# Reading the interface of a minibinder for a papain-family domain

The starting design is a 63-residue minibinder that lays two helices against its target, a peptidase C1A papain C-terminal domain-containing protein from an Acidobacteriota bacterium.

Target: MPVLDKFNMVSQGAAGNLCWACVGWSVARYYDNRAGVPPRWSTLCEYVMKAADFLDGISPESTRCCDGERLLDPDCNQSRILPDAFRVSSNQGSVRERALSFQEIKTEIDAGRPVGVEVESSSAGSRAIAIYGYDDSESQKVMVGDPAPDAPDGALIPYDELCFGYRHSDATWNHSYLTVP

Starting design: MSIPEMEAEYNRLLRLAREAYRRIKELEREGGGAEEDSPELKRVKAYHEELARQAMALILAME

Predicted complex (target, then binder):
């Protein structure tokens, strides 16, 4: 069962709009560790401030997302798309406007590359998650990291369930964002 | 059919599947927990399943 070594998804906690940041920062930490260097950002709030600066030109002195509970304020706890998160850390690879096949997932994981996933639900909105492992010993399963506060630490779920009905019956996997070191 | 055309078709199927799912939930609510699905509910469930099957076939074709 291939699982990316030392990949760990951070929880968004009460920051309801920060699934993109959790995925982006978790992927960046994975690649920094793989390269044998210290993480570029020690905390989620530092990554969020970097994103505001890089993407919108808003300085860390203005957002101050690491001060007290400011990460929960609208200036910090804002929605973004997952490819922008990966651009912050230079980890954005190819985009597929669909789910990946299970074989495509195996190819990425075997090469040491987590996959960014966007799931859309009419009832719950869009979510960012990551695939960081697979198991096909009996049936096709994927190891997913989900920043939602009520998600388990890593979940091995059926591949078909990720494609349709992940956590919400109307959820569909509509974008895949391949990552690069 | 090109990869961009297949991706567009995949996403069209996904939009239809989400709409069908909303209709399923509406019909289930109207049925008040009846033992057997109504003929309309059975039809919409089968339609949703077919959309999912077609979407999976496109994923494999784009592999």
């Amino acid at each position: 069962m291939p699982v990316l070594d030392k990949f760990n998804m951070v929880s968004q906690g009460a920051a309801g709009n920060l699934c993109w940041a959790c995925v982006g920062w978790s992927v960046a930490r994975y690649y920094d560790n793989r390269a044998g260097v210290p993480p570029r950002w020690s905390t989620l709030c530092e990554y969020v401030m970097k994103a505001a600066d890089f993407l919108d030109g808003i300085s860390p002195e203005s957002t101050r997302c690491c001060d007290g509970e400011r990460l929960l304020d609208p200036d910090c706890n804002q929605s973004r798309i997952l490819p922008d998160a990966f651009r912050v850390s230079s980890n954005q690879g190819s985009v597929r406007e669909r789910a990946l096949s299970f074989q495509e997932i195996k190819t990425e994981i075997d090469a040491g590359r987590p996959v960014g996933v966007e799931v859309e639900s009419s009832s719950a909105g869009s979510r960012a998650i990551a695939i960081y492992g697979y198991d096909d010993s009996e049936s096709q399963k994927v190891m997913v990291g989900d920043p939602a506060p009520d998600a388990p630490d890593g979940a091995l779920i059926p591949y078909d369930e990720l494609c349709f009905g992940y956590r919400h019956s109307d959820a569909t996997w509509n974008h895949s964002y391949l990552t690069v070191p | 059919m090109s990869i961009p055309e297949m991706e567009a078709e995949y996403n069209r199927l996904l939009r239809l599947a989400r709409e069908a799912y909303r209709r399923i939930k509406e019909l289930e609510r109207e049925g008040g927990g009846a033992e057997e699905d109504s003929p309309e509910l059975k039809r919409v469930k089968a339609y949703h399943e077919e959309l999912a099957r077609q979407a999976m076939a496109l994923i494999l074709a784009m592999e």

On the binder's first helix, Glu7, Tyr10 and Asn11 hydrogen-bond to the target's backbone, while Arg18 forms a salt bridge with target Glu120. Binder Leu14, Ala52, Ala55 and Met56 gather around target Phe164, and the end of the second helix rests against the target loop from Arg98 to Ser101.

All structures and binding effects here come from computer modelling, not measurement. Each mutant is compared with the parent, the best design up to that point, and every substitution is in the binder.

## Mutant 1

Q: What happens with Leu14Gln, Tyr21Lys, Ile59Gln and Glu63Thr?

A: Binding is predicted to weaken greatly, and the parent stays. No reliable complex emerges, so the new contacts are unknown. In the parent, Leu14 packs against target Phe164, Thr172 and Asn174, and Ile59 against Ala99 and Ser101. Polar glutamines may suit these sites poorly, but four simultaneous changes leave the cause open.

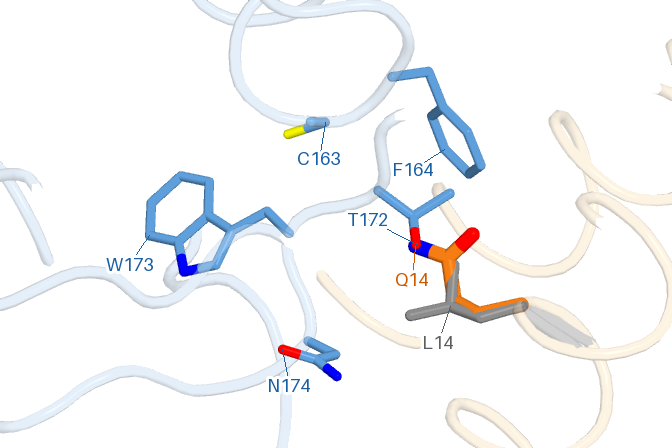
Leu14Gln laid onto the parent's pose near target Phe164, Thr172 and Asn174, with the old side chain gray, the new one orange and target residues blue. Each close-up shows one of several predicted models, with close polar atoms joined by dashes; a bond that most other predictions lack is treated as absent in the text.

## Mutant 2

Q: How does Arg18His with Glu63Thr compare?

A: The pair is expected to hurt and is dropped. His18 still touches target Glu120 and hydrogen-bonds to Thr172, but the salt bridge is gone, plausibly because histidine is shorter and mostly uncharged. Thr63 keeps target Ser101 and trades Gln103 for Glu104. Binder Glu7 also loses its backbone hydrogen bond, so the salt bridge is only one suspect.

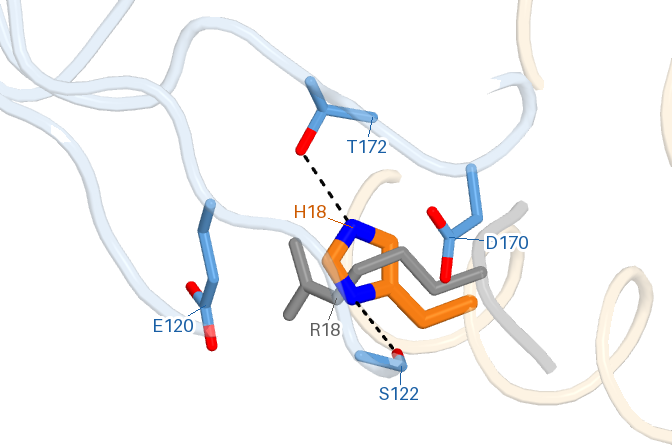
Arg18His beside target Glu120 and Thr172.

## Mutant 3

Q: What follows from Tyr10Ala, Arg18Phe, Met56Gln and Ile59Leu?

A: Predicted binding falls sharply, leaving the parent in place. The mutant has no dependable pose, but alanine cannot make Tyr10's hydrogen bond to the backbone of target Trp173, and phenylalanine cannot pair with Glu120. Glutamine also brings polarity to where Met56 meets target Tyr159, Cys163 and Phe164. Any of these could contribute.

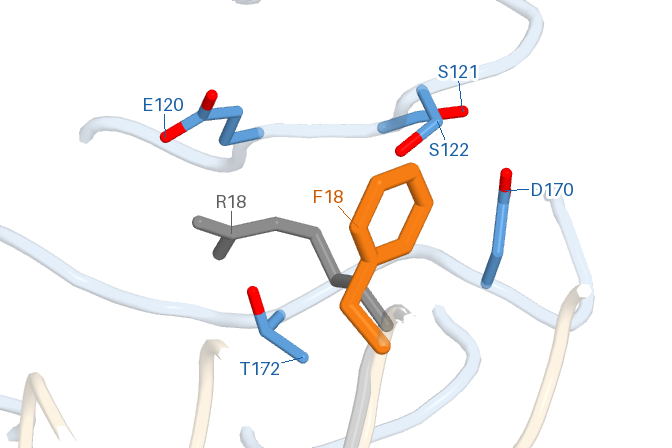
Arg18Phe on the parent's pose, near target Glu120 and Thr172.

## Mutant 4

Q: What is the effect of Arg18Tyr and Ile59Arg?

A: They are expected to hurt badly and are not kept. The model cannot place this mutant with confidence. Tyrosine removes the positive charge facing target Glu120, while arginine puts a long, charged chain where isoleucine packs against Ala99 and Ser101. Either could be responsible.

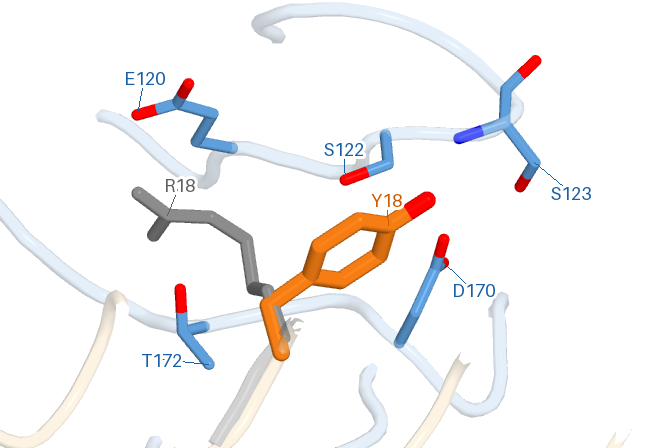
Arg18Tyr overlaid on the parent's pose beside target Glu120 and Thr172.

## Mutant 5

Q: What does Glu7Gln do by itself, early in the first helix?

A: It is predicted to weaken binding, so Glu7 stays. Glu7 lies near target Glu97, and removing a like charge might seem attractive. Yet Glu7 also packs on that residue and hydrogen-bonds to its backbone. Gln7 only grazes it, and binder Asn11 loses its own bond to Glu97. These contacts apparently outweigh any repulsion.

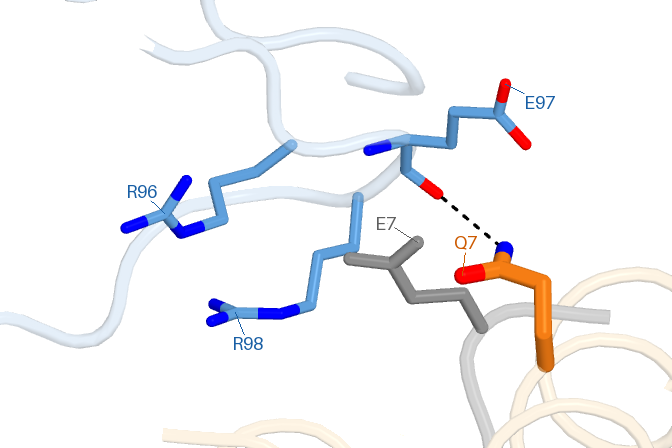
Glu7Gln next to target Arg96, Glu97 and Arg98.

## Mutant 6

Q: How do Glu7Arg, Leu14Ile, Arg22His and Glu63Lys fare?

A: Much weaker binding is predicted, and the set is discarded. No trustworthy pose is available to explain it. Arginine could in principle complement target Glu97, but may forfeit Glu7's backbone hydrogen bond. The other substitutions alter residues touching target Phe164, Ser122 and Gln103, and their effects cannot be separated.

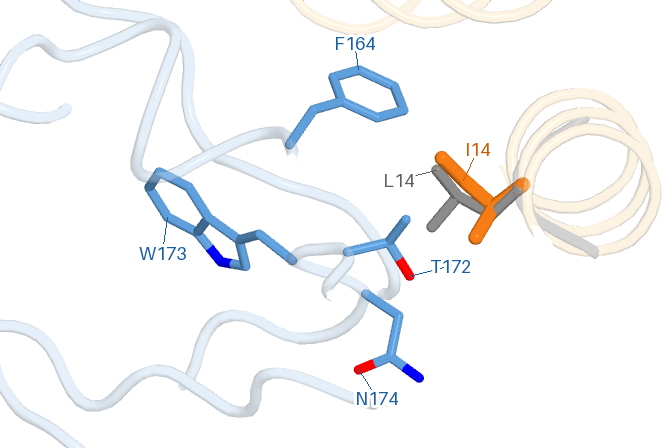
Leu14Ile placed on the parent's pose by target Phe164, Thr172 and Asn174.

## Mutant 7

Q: What comes of Tyr10Glu, Tyr21Phe, Met62Ile and Glu63Gln?

A: This combination is expected to hurt severely, and the parent remains. Its placement is uncertain. In the parent, Tyr10 and Met62 both pack on target Arg98, and Tyr21 hydrogen-bonds to Ser169. Phenylalanine lacks the hydroxyl for such a bond, and glutamate at position 10 gives up a broad ring, perhaps the larger loss.

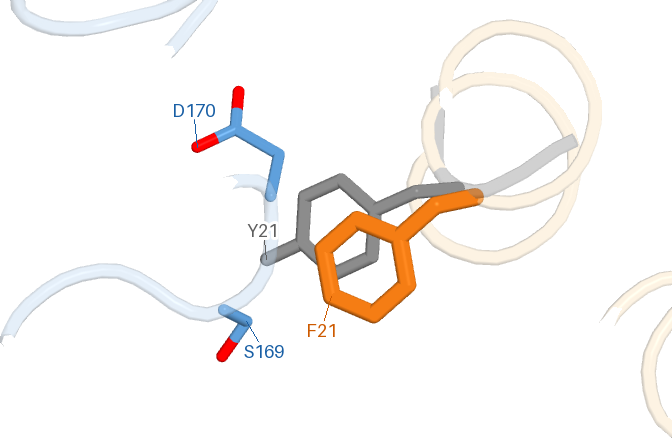
Tyr21Phe on the parent's pose, facing target Ser169 and Asp170.

## Mutant 8

Q: What results from Glu7Asp, Arg18Ala, Tyr21Ile and Ala55Met?

A: The prediction is a large loss of binding, so none is retained. Without a credible pose, the reasons are guesses. Aspartate keeps Glu7's charge but may not reach the backbone of target Glu97. Alanine at position 18 removes the salt bridge, and methionine may crowd target Phe164.

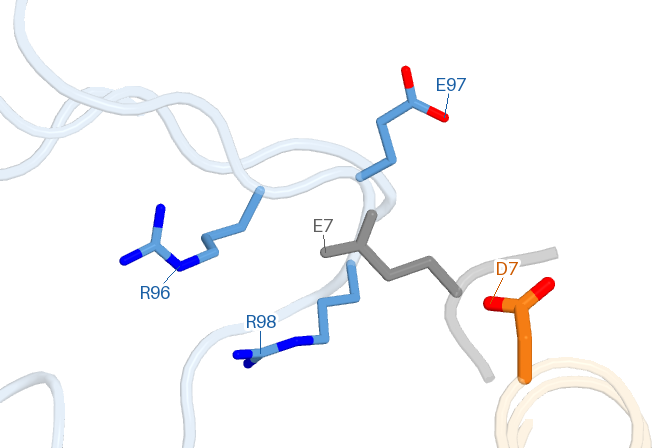
Glu7Asp alongside target Arg96, Glu97 and Arg98.

## Mutant 9

Q: Where do Leu14His, Arg22Asn, Ile59Met and Glu63Asn leave the design?

A: They are predicted to weaken binding markedly, and the parent is unchanged. The model finds no convincing arrangement. Histidine's polar ring may fit poorly beside target Phe164, and flexible methionine may not reproduce isoleucine's fit on Ala99, though neither is tested alone.

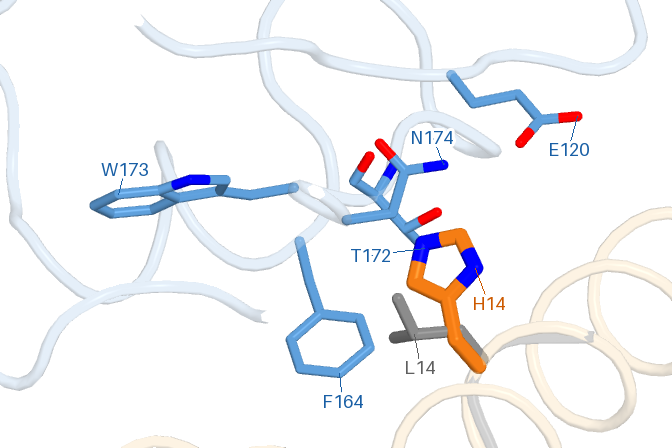
Leu14His superimposed on the parent's pose near target Phe164, Thr172 and Asn174.

## Mutant 10

Q: What does Asn11Gln do by itself, in the first helix?

A: It is predicted to strengthen binding greatly, and this mutant becomes the parent. Asn11 hydrogen-bonds to the backbone of target Glu97, whereas Gln11 bonds to both Glu97 and Asn174. One extra methylene seems to let the amide bridge a loop and a strand. The close like-charge approach of binder Glu7 to Glu97 also disappears, while binder Tyr21 gives up its hydrogen bond to Ser169.

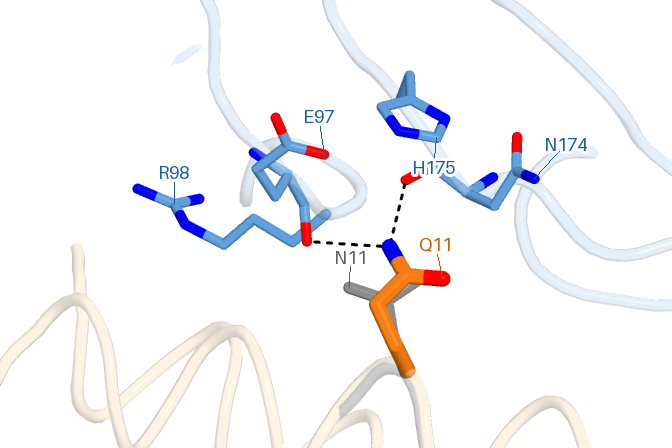
Asn11Gln with target Glu97, Arg98, Asn174 and His175.

## Mutant 11

Q: How do Arg18Ser, Ile59Phe, Met62Thr and Glu63Thr affect this parent?

A: They are expected to hurt considerably and are left behind. No pose is dependable. Serine cannot form a salt bridge with target Glu120, and the other three substitutions reshape the surface meeting the Arg98 to Ser101 loop, where the parent's Glu63 now makes a hydrogen bond. Both regions may suffer.

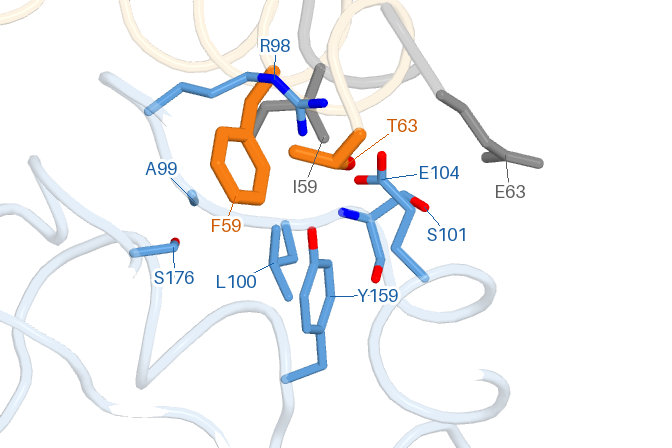
Ile59Phe and Glu63Thr on the parent's pose, near target Arg98, Ala99, Ser101 and Glu104.

## Mutant 12

Q: What happens with Arg22Gln and Ala52Lys, one on each helix?

A: The pair is expected to help and is carried forward. Arg22 only brushes target Ser122 in the parent, and Gln22 only brushes Asp170. Lys52 packs on target Phe164, as alanine does. Its longer hydrocarbon stem might cover the ring better, but the contacts do not clearly explain the gain.

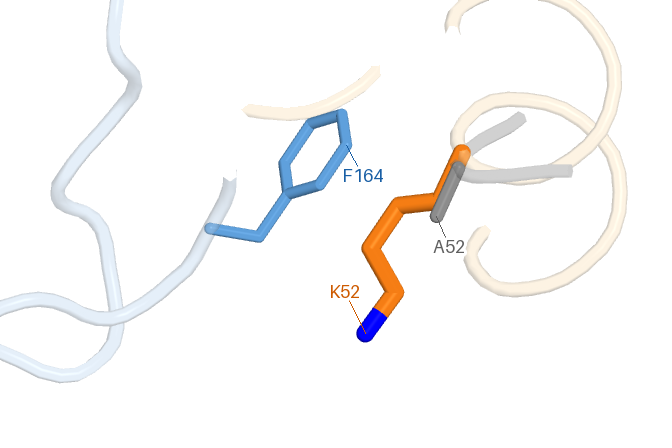
Ala52Lys beside target Phe164.

## Mutant 13

Q: What is the effect of Leu14Val, Tyr21Lys, His48Arg and Met56Tyr?

A: Stronger binding is predicted, and all four enter the parent. Tyr56 loses methionine's contact with target Tyr159 but keeps Cys163 and Phe164 and adds a hydrogen bond to Asp160. Val14 keeps Phe164 and Thr172 while releasing Asn174. Lys21 packs on Ser169 and Asp170 as tyrosine does, and its charge may suit the aspartate. Arg48 lightly touches Phe164 and Ser169, where histidine has no steady contact.

Elsewhere, binder Tyr10 gains packing on target Ala99, and Glu7 loses packing on Arg98. No single substitution can claim the gain. Tyr21Lys also appears in mutant 1, a reminder that a group's result says little about each member.

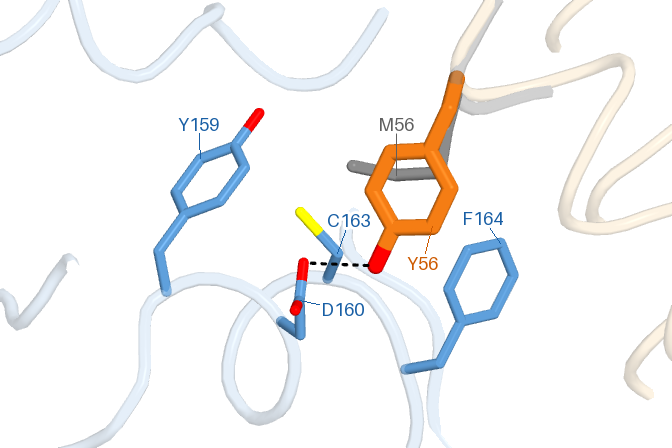
Met56Tyr among target Tyr159, Asp160, Cys163 and Phe164.

## Mutant 14

Q: What does Ile59Tyr do by itself, late in the second helix?

A: It is predicted to weaken binding drastically, so Ile59 stays. This one change is enough to leave the model without a reliable complex. Isoleucine packs on target Ala99 and Ser101, and a tyrosine ring may not fit there. Every earlier mutant altering this position also fares badly, which is consistent with a site selective for shape.

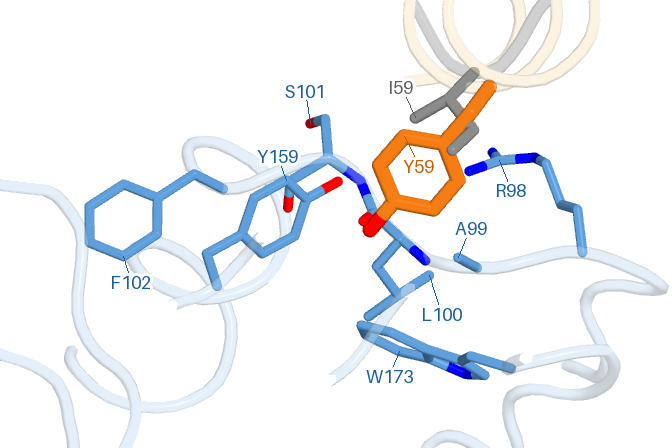
Ile59Tyr laid onto the parent's pose near target Ala99, Leu100 and Ser101.

## Mutant 15

Q: How do Glu7Leu, Val14Asn, Lys25Leu and Ile59Trp fare?

A: They are expected to hurt greatly, and the parent stands. No firm pose emerges. Leucine's side chain cannot hydrogen-bond to target Glu97, asparagine puts a polar group by Phe164, and tryptophan is even bulkier than tyrosine at position 59. Lys25 has only a glancing contact with target Ser169, making it a less likely cause.

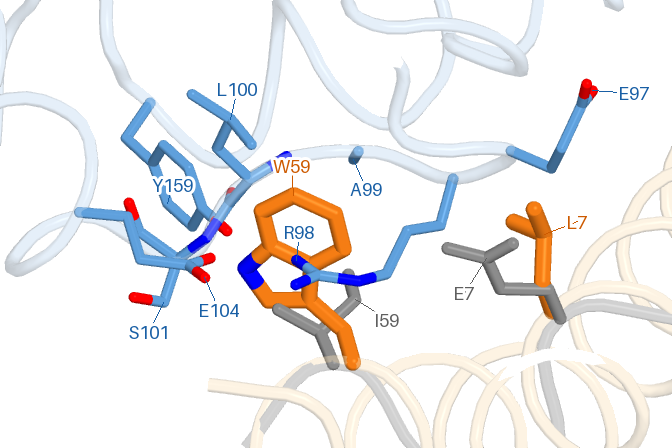
Ile59Trp and Glu7Leu on the parent's pose, with target Glu97, Arg98, Ala99 and Ser101.

## The final design

The best design is mutant 13, which carries Asn11Gln, Leu14Val, Tyr21Lys, Arg22Gln, His48Arg, Ala52Lys and Met56Tyr. Its interface is modelled with confidence, and it is predicted to bind far more strongly than the start.

Final design: MSIPEMEAEYQRLVRLAREAKQRIKELEREGGGAEEDSPELKRVKAYREELKRQAYALILAME

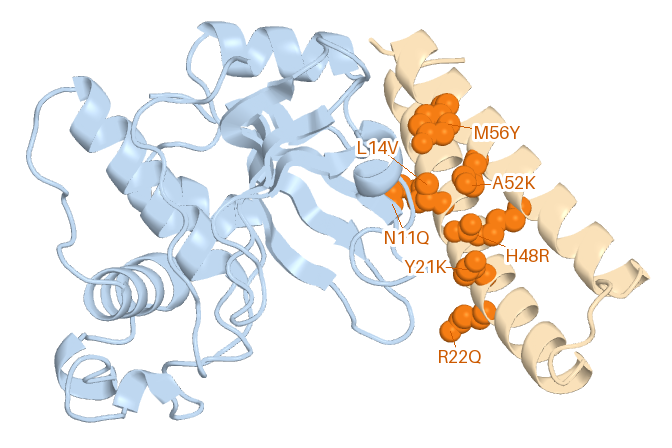
The whole final complex, with the target pale blue, the binder pale orange and side chains that differ from the start as orange spheres.

## What this target wants

The predictions favor hydrogen bonds to the target's backbone from the first helix. Binder Gln11 bridges Glu97 and Asn174, Glu7 holds Glu97, and Tyr10 reaches Ala99 and Trp173. They also favor Arg18, whose length and charge suit target Glu120, although it is never changed alone.

Around target Phe164, the favored surface combines an aliphatic residue at binder position 14, the stem of Lys52, and Tyr56, which also bonds to Asp160. Lys21 lies against target Asp170, while Ile59, Met62 and Glu63 cover the Arg98 to Ser101 loop.

The clearest things to avoid, by these predictions, are tyrosine at position 59 and glutamine at position 7. Evidence from combined substitutions also cautions against other replacements of Ile59 or Glu7, polar residues at position 14, and giving up Tyr10 or Arg18.